# Designing an antibody against a Trichostrongylus SCP domain

The target is an SCP domain-containing protein from Trichostrongylus colubriformis, and the binder is an antibody Fv. Every structure and effect described here is a prediction, with no binding measurements behind it.

Target sequence: MLLIVGVLAVFLTKTSAQDTNLQIDANTTTILMPELNSTFAKLNEKWGFKPIWDENITREALQEAIHQKSTMADFKILRKRAYMKSLRNETTMDKKVEKALRHRLMIAQTLPHHLPKFSHYGCNGIYNTTGRQDVLTVACLYRNNK

Starting design: VH: QVQLVQSGAEVKKPGSSVKVSCKASGGTFGGLPVSWVRQAPGQGLEWMGWILPEEGYANYAQKFQGRVIITADESSNTAYMELNSLKSEDTAVYYCAKEDDDDYDDGDDDHDEYKEIWGQGTMVTVSS VL: DIVLTQTPLSLPVSLGDQASISCRSSQSVVDKDGDNRLHWYLQKPGQSPKLLIYKASNRASGVPDRFSGSGSGTDFTLKISRVEAEDLGVYFCSQDLLPTPRTFGAGTKLELK

Here is the predicted structure of the unmutated complex.
Amino acid sequence: MLLIVGVLAVFLTKTSAQDTNLQIDANTTTILMPELNSTFAKLNEKWGFKPIWDENITREALQEAIHQKSTMADFKILRKRAYMKSLRNETTMDKKVEKALRHRLMIAQTLPHHLPKFSHYGCNGIYNTTGRQDVLTVACLYRNNK
Amino acid sequence: QVQLVQSGAEVKKPGSSVKVSCKASGGTFGGLPVSWVRQAPGQGLEWMGWILPEEGYANYAQKFQGRVIITADESSNTAYMELNSLKSEDTAVYYCAKEDDDDYDDGDDDHDEYKEIWGQGTMVTVSS
Amino acid sequence: DIVLTQTPLSLPVSLGDQASISCRSSQSVVDKDGDNRLHWYLQKPGQSPKLLIYKASNRASGVPDRFSGSGSGTDFTLKISRVEAEDLGVYFCSQDLLPTPRTFGAGTKLELK
């Protein structure tokens, strides 16, 4: 019984990561969703974007953040930033994400289709601590249709 | 630090085309626009257009629409500006430029830093 | 397009003088964050433009404190409190308010009398 429970816990942890076709080490990597959902929504709304949040596109955004260029979308934002470990707690994750996305969202307004044409979006990211520096990777995917 | 390195000076005849390259060295373009700006001798700066390198989407100033083609090659970290149907008034120094989005946070207390990277310029002379 | 009008176009000075250059935009350059998207550059002969002041009033890294920028909305000023020989050249303002095209002022040549 105890052995079976221990194996299932380890297997379920790895199976949860593999549900996105991705391998994630939970000890060194923090997934941004769902905690950052309101931050992503505020950023997309502030720049005149009112796309509808989509859970499946958000799952694909996680895939994109882990394996860059692995997804398809009508428009993508992918941002990667490094942080000194000693300064990890000097800013909140909300502020880190805002700094990563703000300028690219401002630029998106120059697209000939304008982001309001993209009806649906999803954003996600990872904060990884394995290297010499911490690395934030954030992806937002935008589609005309689901 | 990312640096932008441009191709060398060119001398062209009227009616021909020129293609100037701009290579990101010491990094990548970072998903930010690469702009092209020119300056005729003794004149001001004139924005020509920009490209989003990953998307391949380019936007052109109206003055150059139809004559300029801006492209990028992600595999080589290089952007290109091609100007067609050259005239003597196209004699200018051509610059590529981009905003340097800080890839490295050093404990930002307010964070409104703005940096730009400019290439060294490429002189294009159109002689009739 | 947003037109930037610089005055003067030529500014003769003696070393040690104070210099003041104006840039006026045809419409507000304030973005959704409340930032003035107006920047100042110095270009010396044979060189690329070099950023001096960003977002109206912020000195770029390595720029001496004798340079200052001020203004908001449509009216902007660059001041040099005590001109040195290395400050001579052509000064440009530029705006990069999205989604409009980036534009530049015509330039102000700072030169010795």
């Amino acid at each position: 019984m105890l052995l079976i429970v221990g194996v299932l816990a380890v297997f379920l942890t790895k199976t949860s990561a593999q549900d996105t076709n991705l391998q994630i080490d939970a000890n060194t990597t923090t997934i941004l969703m769902p905690e950052l959902n309101s931050t992503f929504a505020k950023l997309n709304e502030k720049w005149g974007f009112k796309p509808i949040w989509d859970e499946n596109i958000t799952r694909e955004a996680l895939q994109e953040a882990i394996h860059q260029k692995s997804t398809m979308a009508d428009f993508k934002i992918l941002r990667k930033r490094a942080y000194m470990k000693s300064l990890r707690n000097e800013t909140t994750m909300d502020k880190k994400v805002e700094k990563a996305l703000r300028h690219r969202l401002m630029i998106a307004q120059t697209l000939p289709h304008h982001l309001p044409k993209f009806s649906h979006y999803g954003c996600n990211g990872i904060y990884n601590t394995t290297g010499r520096q911490d690395v934030l990777t954030v992806a937002c995917l935008y589609r005309n249709n689901k | 630090q990312v640096q932008l390195v441009q191709s060398g000076a060119e001398v062209k005849k009227p009616g021909s085309s020129v293609k100037v390259s701009c290579k990101a060295s010491g990094g990548t373009f970072g998903g930010l626009p690469v702009s092209w700006v020119r300056q005729a001798p003794g004149q001001g700066l004139e924005w020509m257009g920009w490209i989003l390198p990953e998307e391949g989407y380019a936007n052109y100033a109206q003055k150059f629409q139809g004559r300029v083609i801006i492209t990028a090659d992600e595999s080589s970290n290089t952007a290109y500006m091609e100007l067609n149907s050259l005239k003597s008034e196209d004699t200018a120094v051509y610059y590529c430029a981009k905003e340097d989005d800080d890839d490295y946070d050093d404990g930002d207390d307010d964070h409104d830093e703005y940096k730009e990277i400019w290439g060294q310029g490429t002189m294009v002379t159109v002689s009739s | 397009d947003i037109v930037l009008t610089q005055t003067p176009l030529s500014l003769p000075v003696s070393l040690g003088d104070q210099a003041s250059i104006s840039c006026r935009s045809s419409q507000s350059v304030v973005d959704k964050d409340g930032d003035n998207r107006l920047h100042w550059y110095l270009q010396k002969p044979g060189q690329s433009p070099k950023l001096l002041i960003y977002k109206a009033s912020n000195r770029a890294s390595g720029v001496p404190d004798r340079f200052s920028g001020s203004g908001s909305g449509t009216d902007f000023t660059l001041k040099i409190s005590r001109v040195e020989a290395e400050d001579l050249g052509v000064y440009f303002c530029s705006q990069d308010l999205l989604p409009t095209p980036r534009t530049f002022g015509a330039g102000t040549k700072l030169e010795l009398k």

Numbering runs sequentially along each chain, without an antibody numbering scheme.

In the starting design, the acidic CDR-H3 lies against a target strand, forming salt bridges with Arg79 and Arg81 and pairing backbones at Ala82. It also reaches Lys99 and His103 on a target helix. Heavy-chain Pro33 and Trp50 and light-chain Leu98 cover a patch formed by target Met106, Ile107 and Thr110, while CDR-L1 meets target Lys46, Trp47 and Arg102.

Each mutant is built on and compared with the template, the best design so far.

## 1. Heavy-chain Asp101Arg

Asp101Arg, in CDR-H3, is predicted to be neutral. Aspartate forms salt bridges with target Arg79 and Arg81, whereas arginine only grazes target His103. New contacts elsewhere, including heavy-chain Tyr57 against target Phe75, may offset the loss. The template stays.

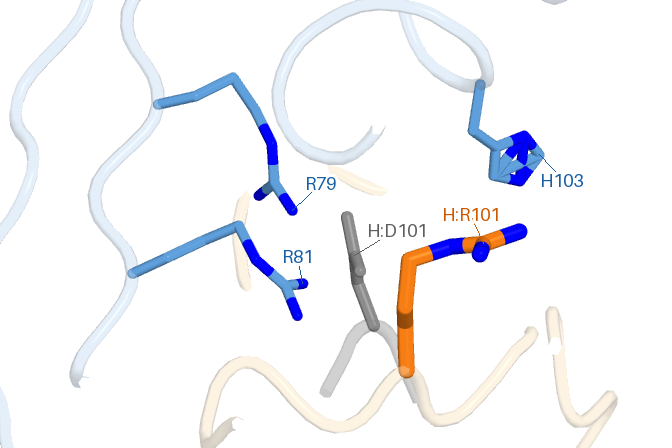
Heavy-chain Asp101Arg, with the old side chain in gray, the new one in orange, and target Arg79, Arg81 and His103 in blue. Dashes in these pictures mark polar contacts in a single prediction; some don't hold up in repeat predictions, and the text doesn't count them.

## 2. Heavy-chain Asp101Glu + Tyr104Ile

Asp101Glu + Tyr104Ile is predicted to stabilize the complex. The longer Glu101 keeps the salt bridge to target Arg79 and exchanges Arg81 for Arg104, linking strand and helix. Ile104 largely gives up the tyrosine's packing against target Ala82, Met84 and Gln133. Neither change can be credited alone, and both enter the template.

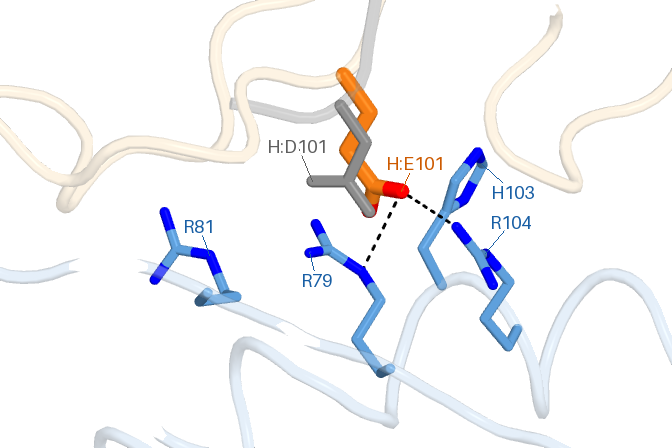
Heavy-chain Asp101Glu with target Arg79, Arg81, His103 and Arg104.

## 3. Heavy-chain Asp103Gln

The predicted effect of Asp103Gln is negative. Glutamine preserves the backbone pairing with target Ala82 but loses the salt bridge that Asp103 makes to target Arg79 in the template. Heavy-chain Glu101 also loses its bridge to target Arg104. The charge here probably helps seat the loop.

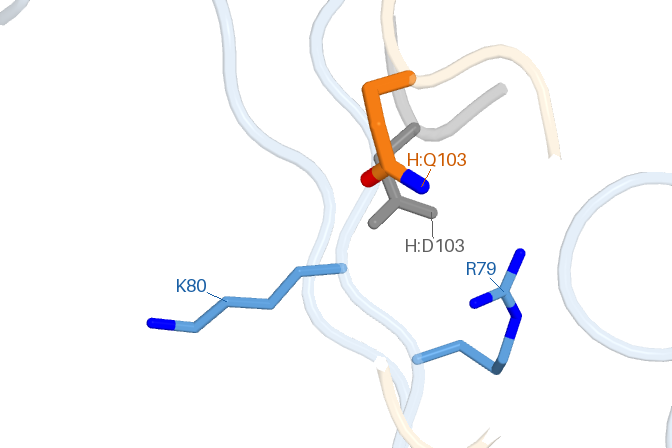
Heavy-chain Asp103Gln beside target Arg79 and Lys80.

## 4. Heavy-chain Glu101Arg + Asp106His

Glu101Arg + Asp106His is predicted to be deleterious. Arg101 packs against target His103, but replaces the glutamate's salt bridges with a positive charge near target Arg79. Position 106 only brushes the target with either side chain. Repulsion is a plausible cause, although the changes are not separated and arginine was tolerated in mutant 1.

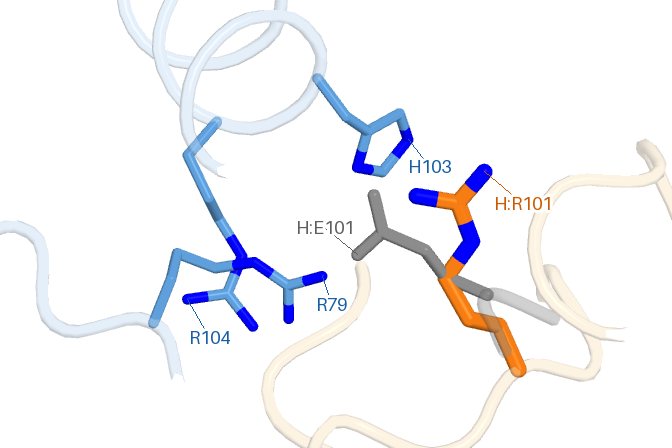
Heavy-chain Glu101Arg with target Arg79, His103 and Arg104.

## 5. Heavy-chain Trp50Arg + Glu101Val

Trp50Arg + Glu101Val is predicted to destabilize the complex. In CDR-H2, tryptophan covers target Ile107 and Thr110, while arginine retains only Ile107. Val101 loses the salt bridges and finds no lasting contact. Either reduced packing or lost charge pairing could be responsible.

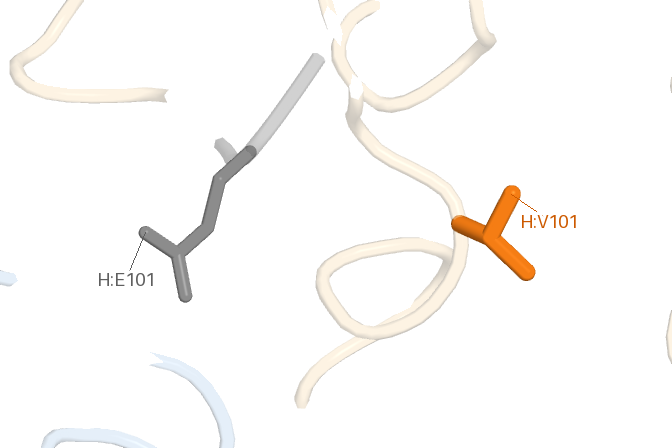
Heavy-chain Glu101Val, with the old binder overlaid on the new pose and no target residue near enough to draw.

## 6. Light-chain Leu98Ile

Leu98Ile, in CDR-L3, has a neutral predicted effect. Both isomers rest against target Met106, Ile107 and Thr110, suggesting that this largely nonpolar patch accepts either branching pattern. The template keeps leucine.

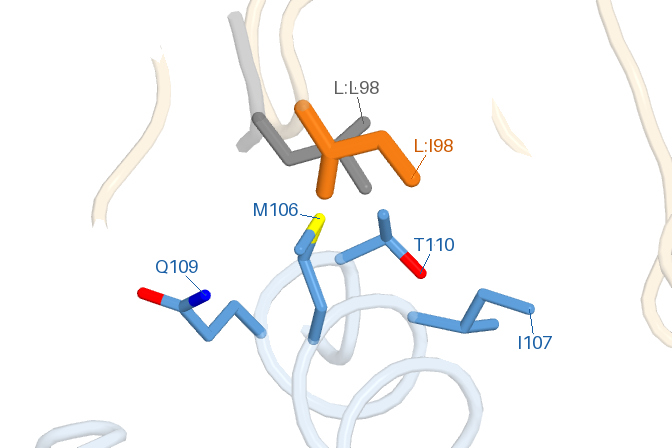
Light-chain Leu98Ile with target Met106, Ile107, Gln109 and Thr110.

## 7. Light-chain Pro99Gln

Pro99Gln is predicted to be neutral. Proline packs against target Gln109 and Thr110, which glutamine scarcely reaches, and light-chain Leu98 loses touch with Thr110. These contacts appear to contribute little. Proline stays.

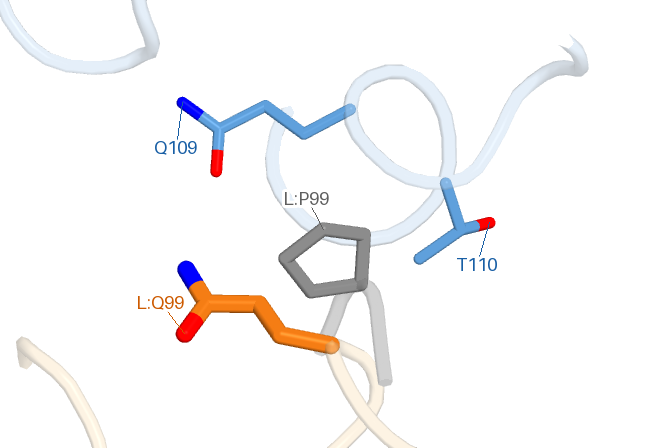
Light-chain Pro99Gln beside target Gln109 and Thr110.

## 8. Heavy-chain Asp112Arg

For Asp112Arg, in CDR-H3, the predicted effect is negative. Aspartate forms a salt bridge with target Arg102, whereas arginine makes no persistent contact. Heavy-chain Glu101 also stops packing against target Arg79. The reversal probably removes a useful anchor on the basic helix.

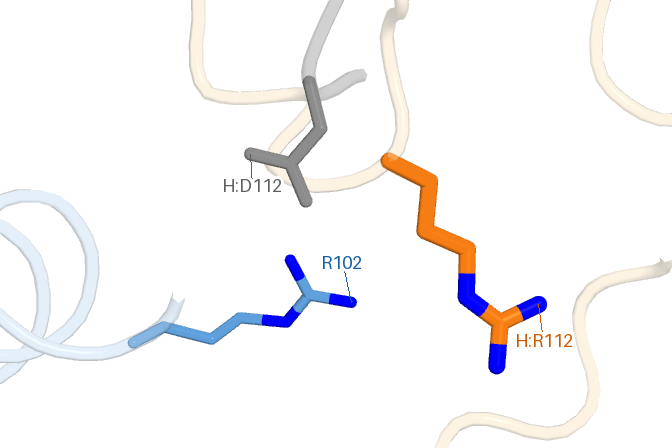
Heavy-chain Asp112Arg with target Arg102.

## 9. Light-chain Asp35Lys

Asp35Lys, in CDR-L1, is predicted to be neutral and is not retained. Aspartate only skims target Arg102, and lysine has no stable contact. Comparison with mutant 8 suggests that an acid near this arginine matters more when it actually forms a salt bridge.

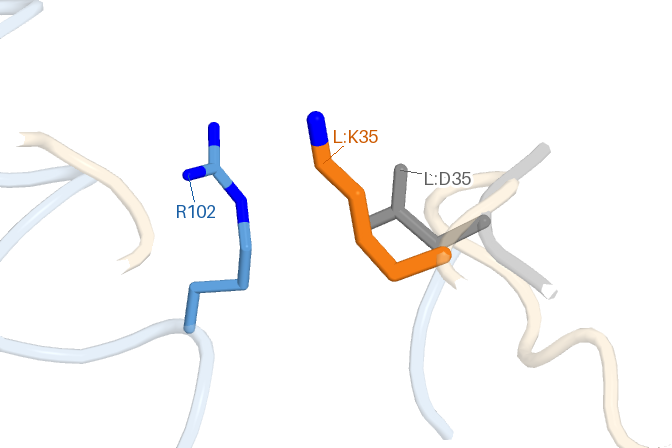
Light-chain Asp35Lys with target Arg102.

## 10. Light-chain Lys32Ile

Lys32Ile is predicted to destabilize the complex. Lysine hydrogen-bonds to the backbone of target Lys46 and lies against Trp47. Isoleucine, which has no side-chain donor, merely packs against Lys46. Neighboring light-chain Asp33 also loses its contacts with these target residues, so the lysine may hold CDR-L1 in position.

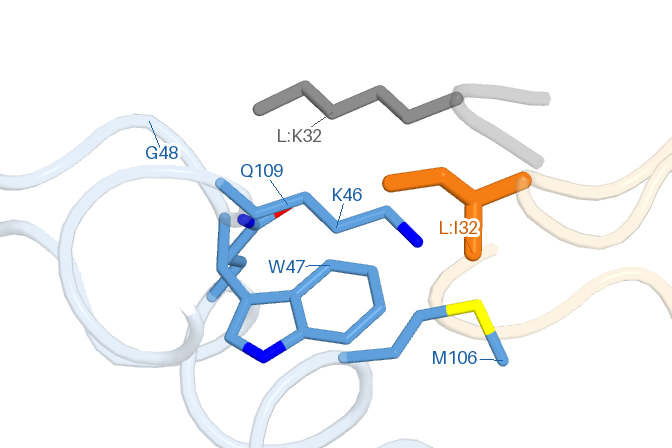
Light-chain Lys32Ile with target residues including Lys46, Trp47 and Gly48.

## 11. Heavy-chain Glu101Arg + Asp109Glu

The predicted effect of Glu101Arg + Asp109Glu is negative. Arg101 again trades the glutamate's salt bridges for packing on target His103, this time approaching the like charge of target Arg81. Position 109 switches its salt bridge from target Lys99 to Lys95. The parallel with mutant 4 implicates the loss of Glu101 without isolating it.

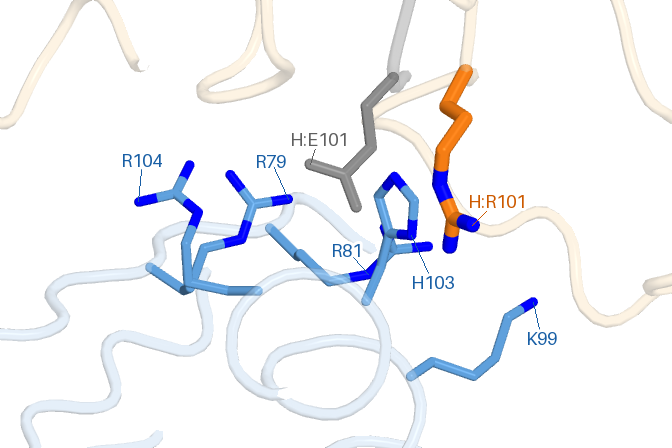
Heavy-chain Glu101Arg among target Arg79, Arg81, Lys99, His103 and Arg104.

## 12. Heavy-chain Glu99Leu

Glu99Leu, in CDR-H3, is predicted to be deleterious. Glutamate packs against target His103 and hydrogen-bonds to it, while leucine makes no steady contact. Heavy-chain Pro33 now touches the histidine but cannot replace that bond, suggesting that this spot needs a polar partner.

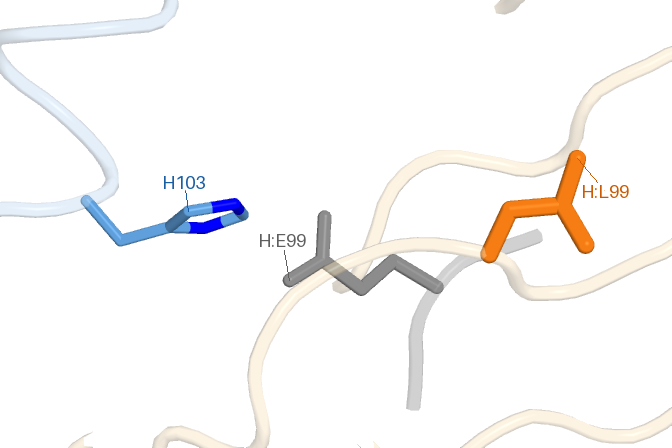
Heavy-chain Glu99Leu with target His103.

## 13. Heavy-chain Gly31Glu

Gly31Glu, in CDR-H1, is predicted to be beneficial. In the template, glycine hardly contacts target Arg104. Glutamate packs along that arginine and forms a salt bridge with it, apparently outweighing the lost hydrogen bond from the heavy-chain Gly30 backbone. This mutant becomes the template.

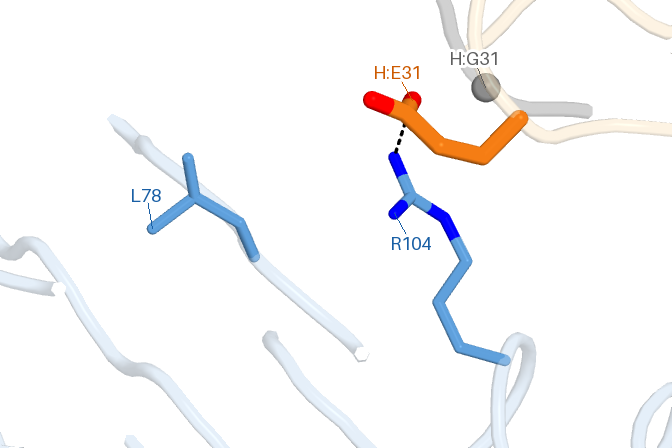
Heavy-chain Gly31Glu with target Leu78 and Arg104.

## 14. Heavy-chain Glu55Gln

Glu55Gln, in CDR-H2, is predicted to stabilize the complex. Glutamine keeps the packing against target Phe75 and adds a hydrogen bond to the backbone of target Lys76. Heavy-chain Tyr57 settles against target Asp74 and Phe75, and heavy-chain Glu74 gains a salt bridge to target Lys69. An amide can donate hydrogen bonds and carries no charge to repel Asp74, which may explain the gain. The change is kept.

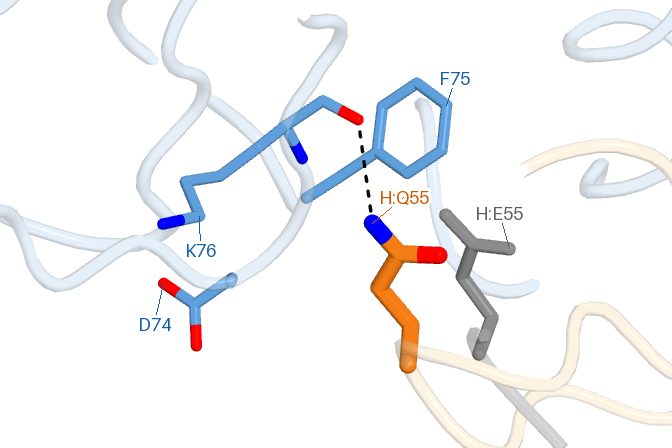
Heavy-chain Glu55Gln with target Asp74, Phe75 and Lys76.

## The resulting design

Mutant 14 is the best overall, carrying heavy-chain Gly31Glu + Glu55Gln + Asp101Glu + Tyr104Ile. It is predicted to be far better than the starting design, and its interface is modelled with confidence.

Final design: VH: QVQLVQSGAEVKKPGSSVKVSCKASGGTFGELPVSWVRQAPGQGLEWMGWILPEQGYANYAQKFQGRVIITADESSNTAYMELNSLKSEDTAVYYCAKEDEDDIDDGDDDHDEYKEIWGQGTMVTVSS VL: DIVLTQTPLSLPVSLGDQASISCRSSQSVVDKDGDNRLHWYLQKPGQSPKLLIYKASNRASGVPDRFSGSGSGTDFTLKISRVEAEDLGVYFCSQDLLPTPRTFGAGTKLELK

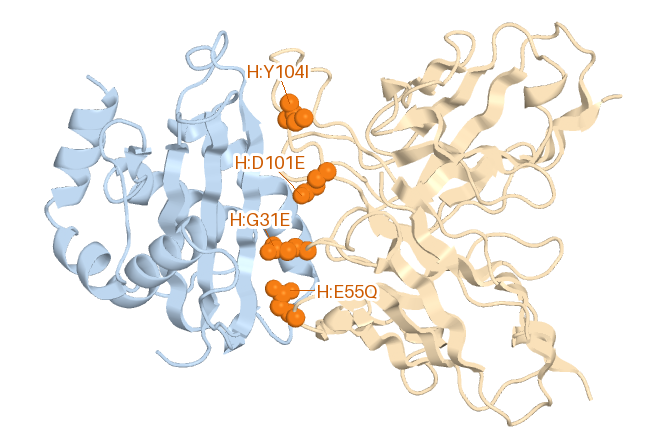
The final complex, with the target in pale blue, the binder in pale orange and the side chains that differ from the start as orange spheres.

## What this target wants

The predictions favor acids that directly engage the target's arginines: heavy-chain Glu31 at Arg104, Asp103 at Arg79, Asp112 at Arg102 and, less certainly, Glu101 between Arg79 and Arg104. They also favor hydrogen-bonding side chains, with heavy-chain Glu99 at target His103, and light-chain Lys32 and uncharged heavy-chain Gln55 at the target backbone.

Heavy-chain Trp50 and light-chain Leu98 or Ile98 supply nonpolar packing around target Ile107, although the need for tryptophan is not tested alone. Light-chain positions 35 and 99 appear more tolerant.

The predictions argue against neutralizing or reversing the acids at heavy-chain 103 and 112, and against aliphatic side chains at heavy-chain 99 or light-chain 32. Negative charge should be placed selectively, since beside target Asp74 and Phe75 an amide is favored over an acid.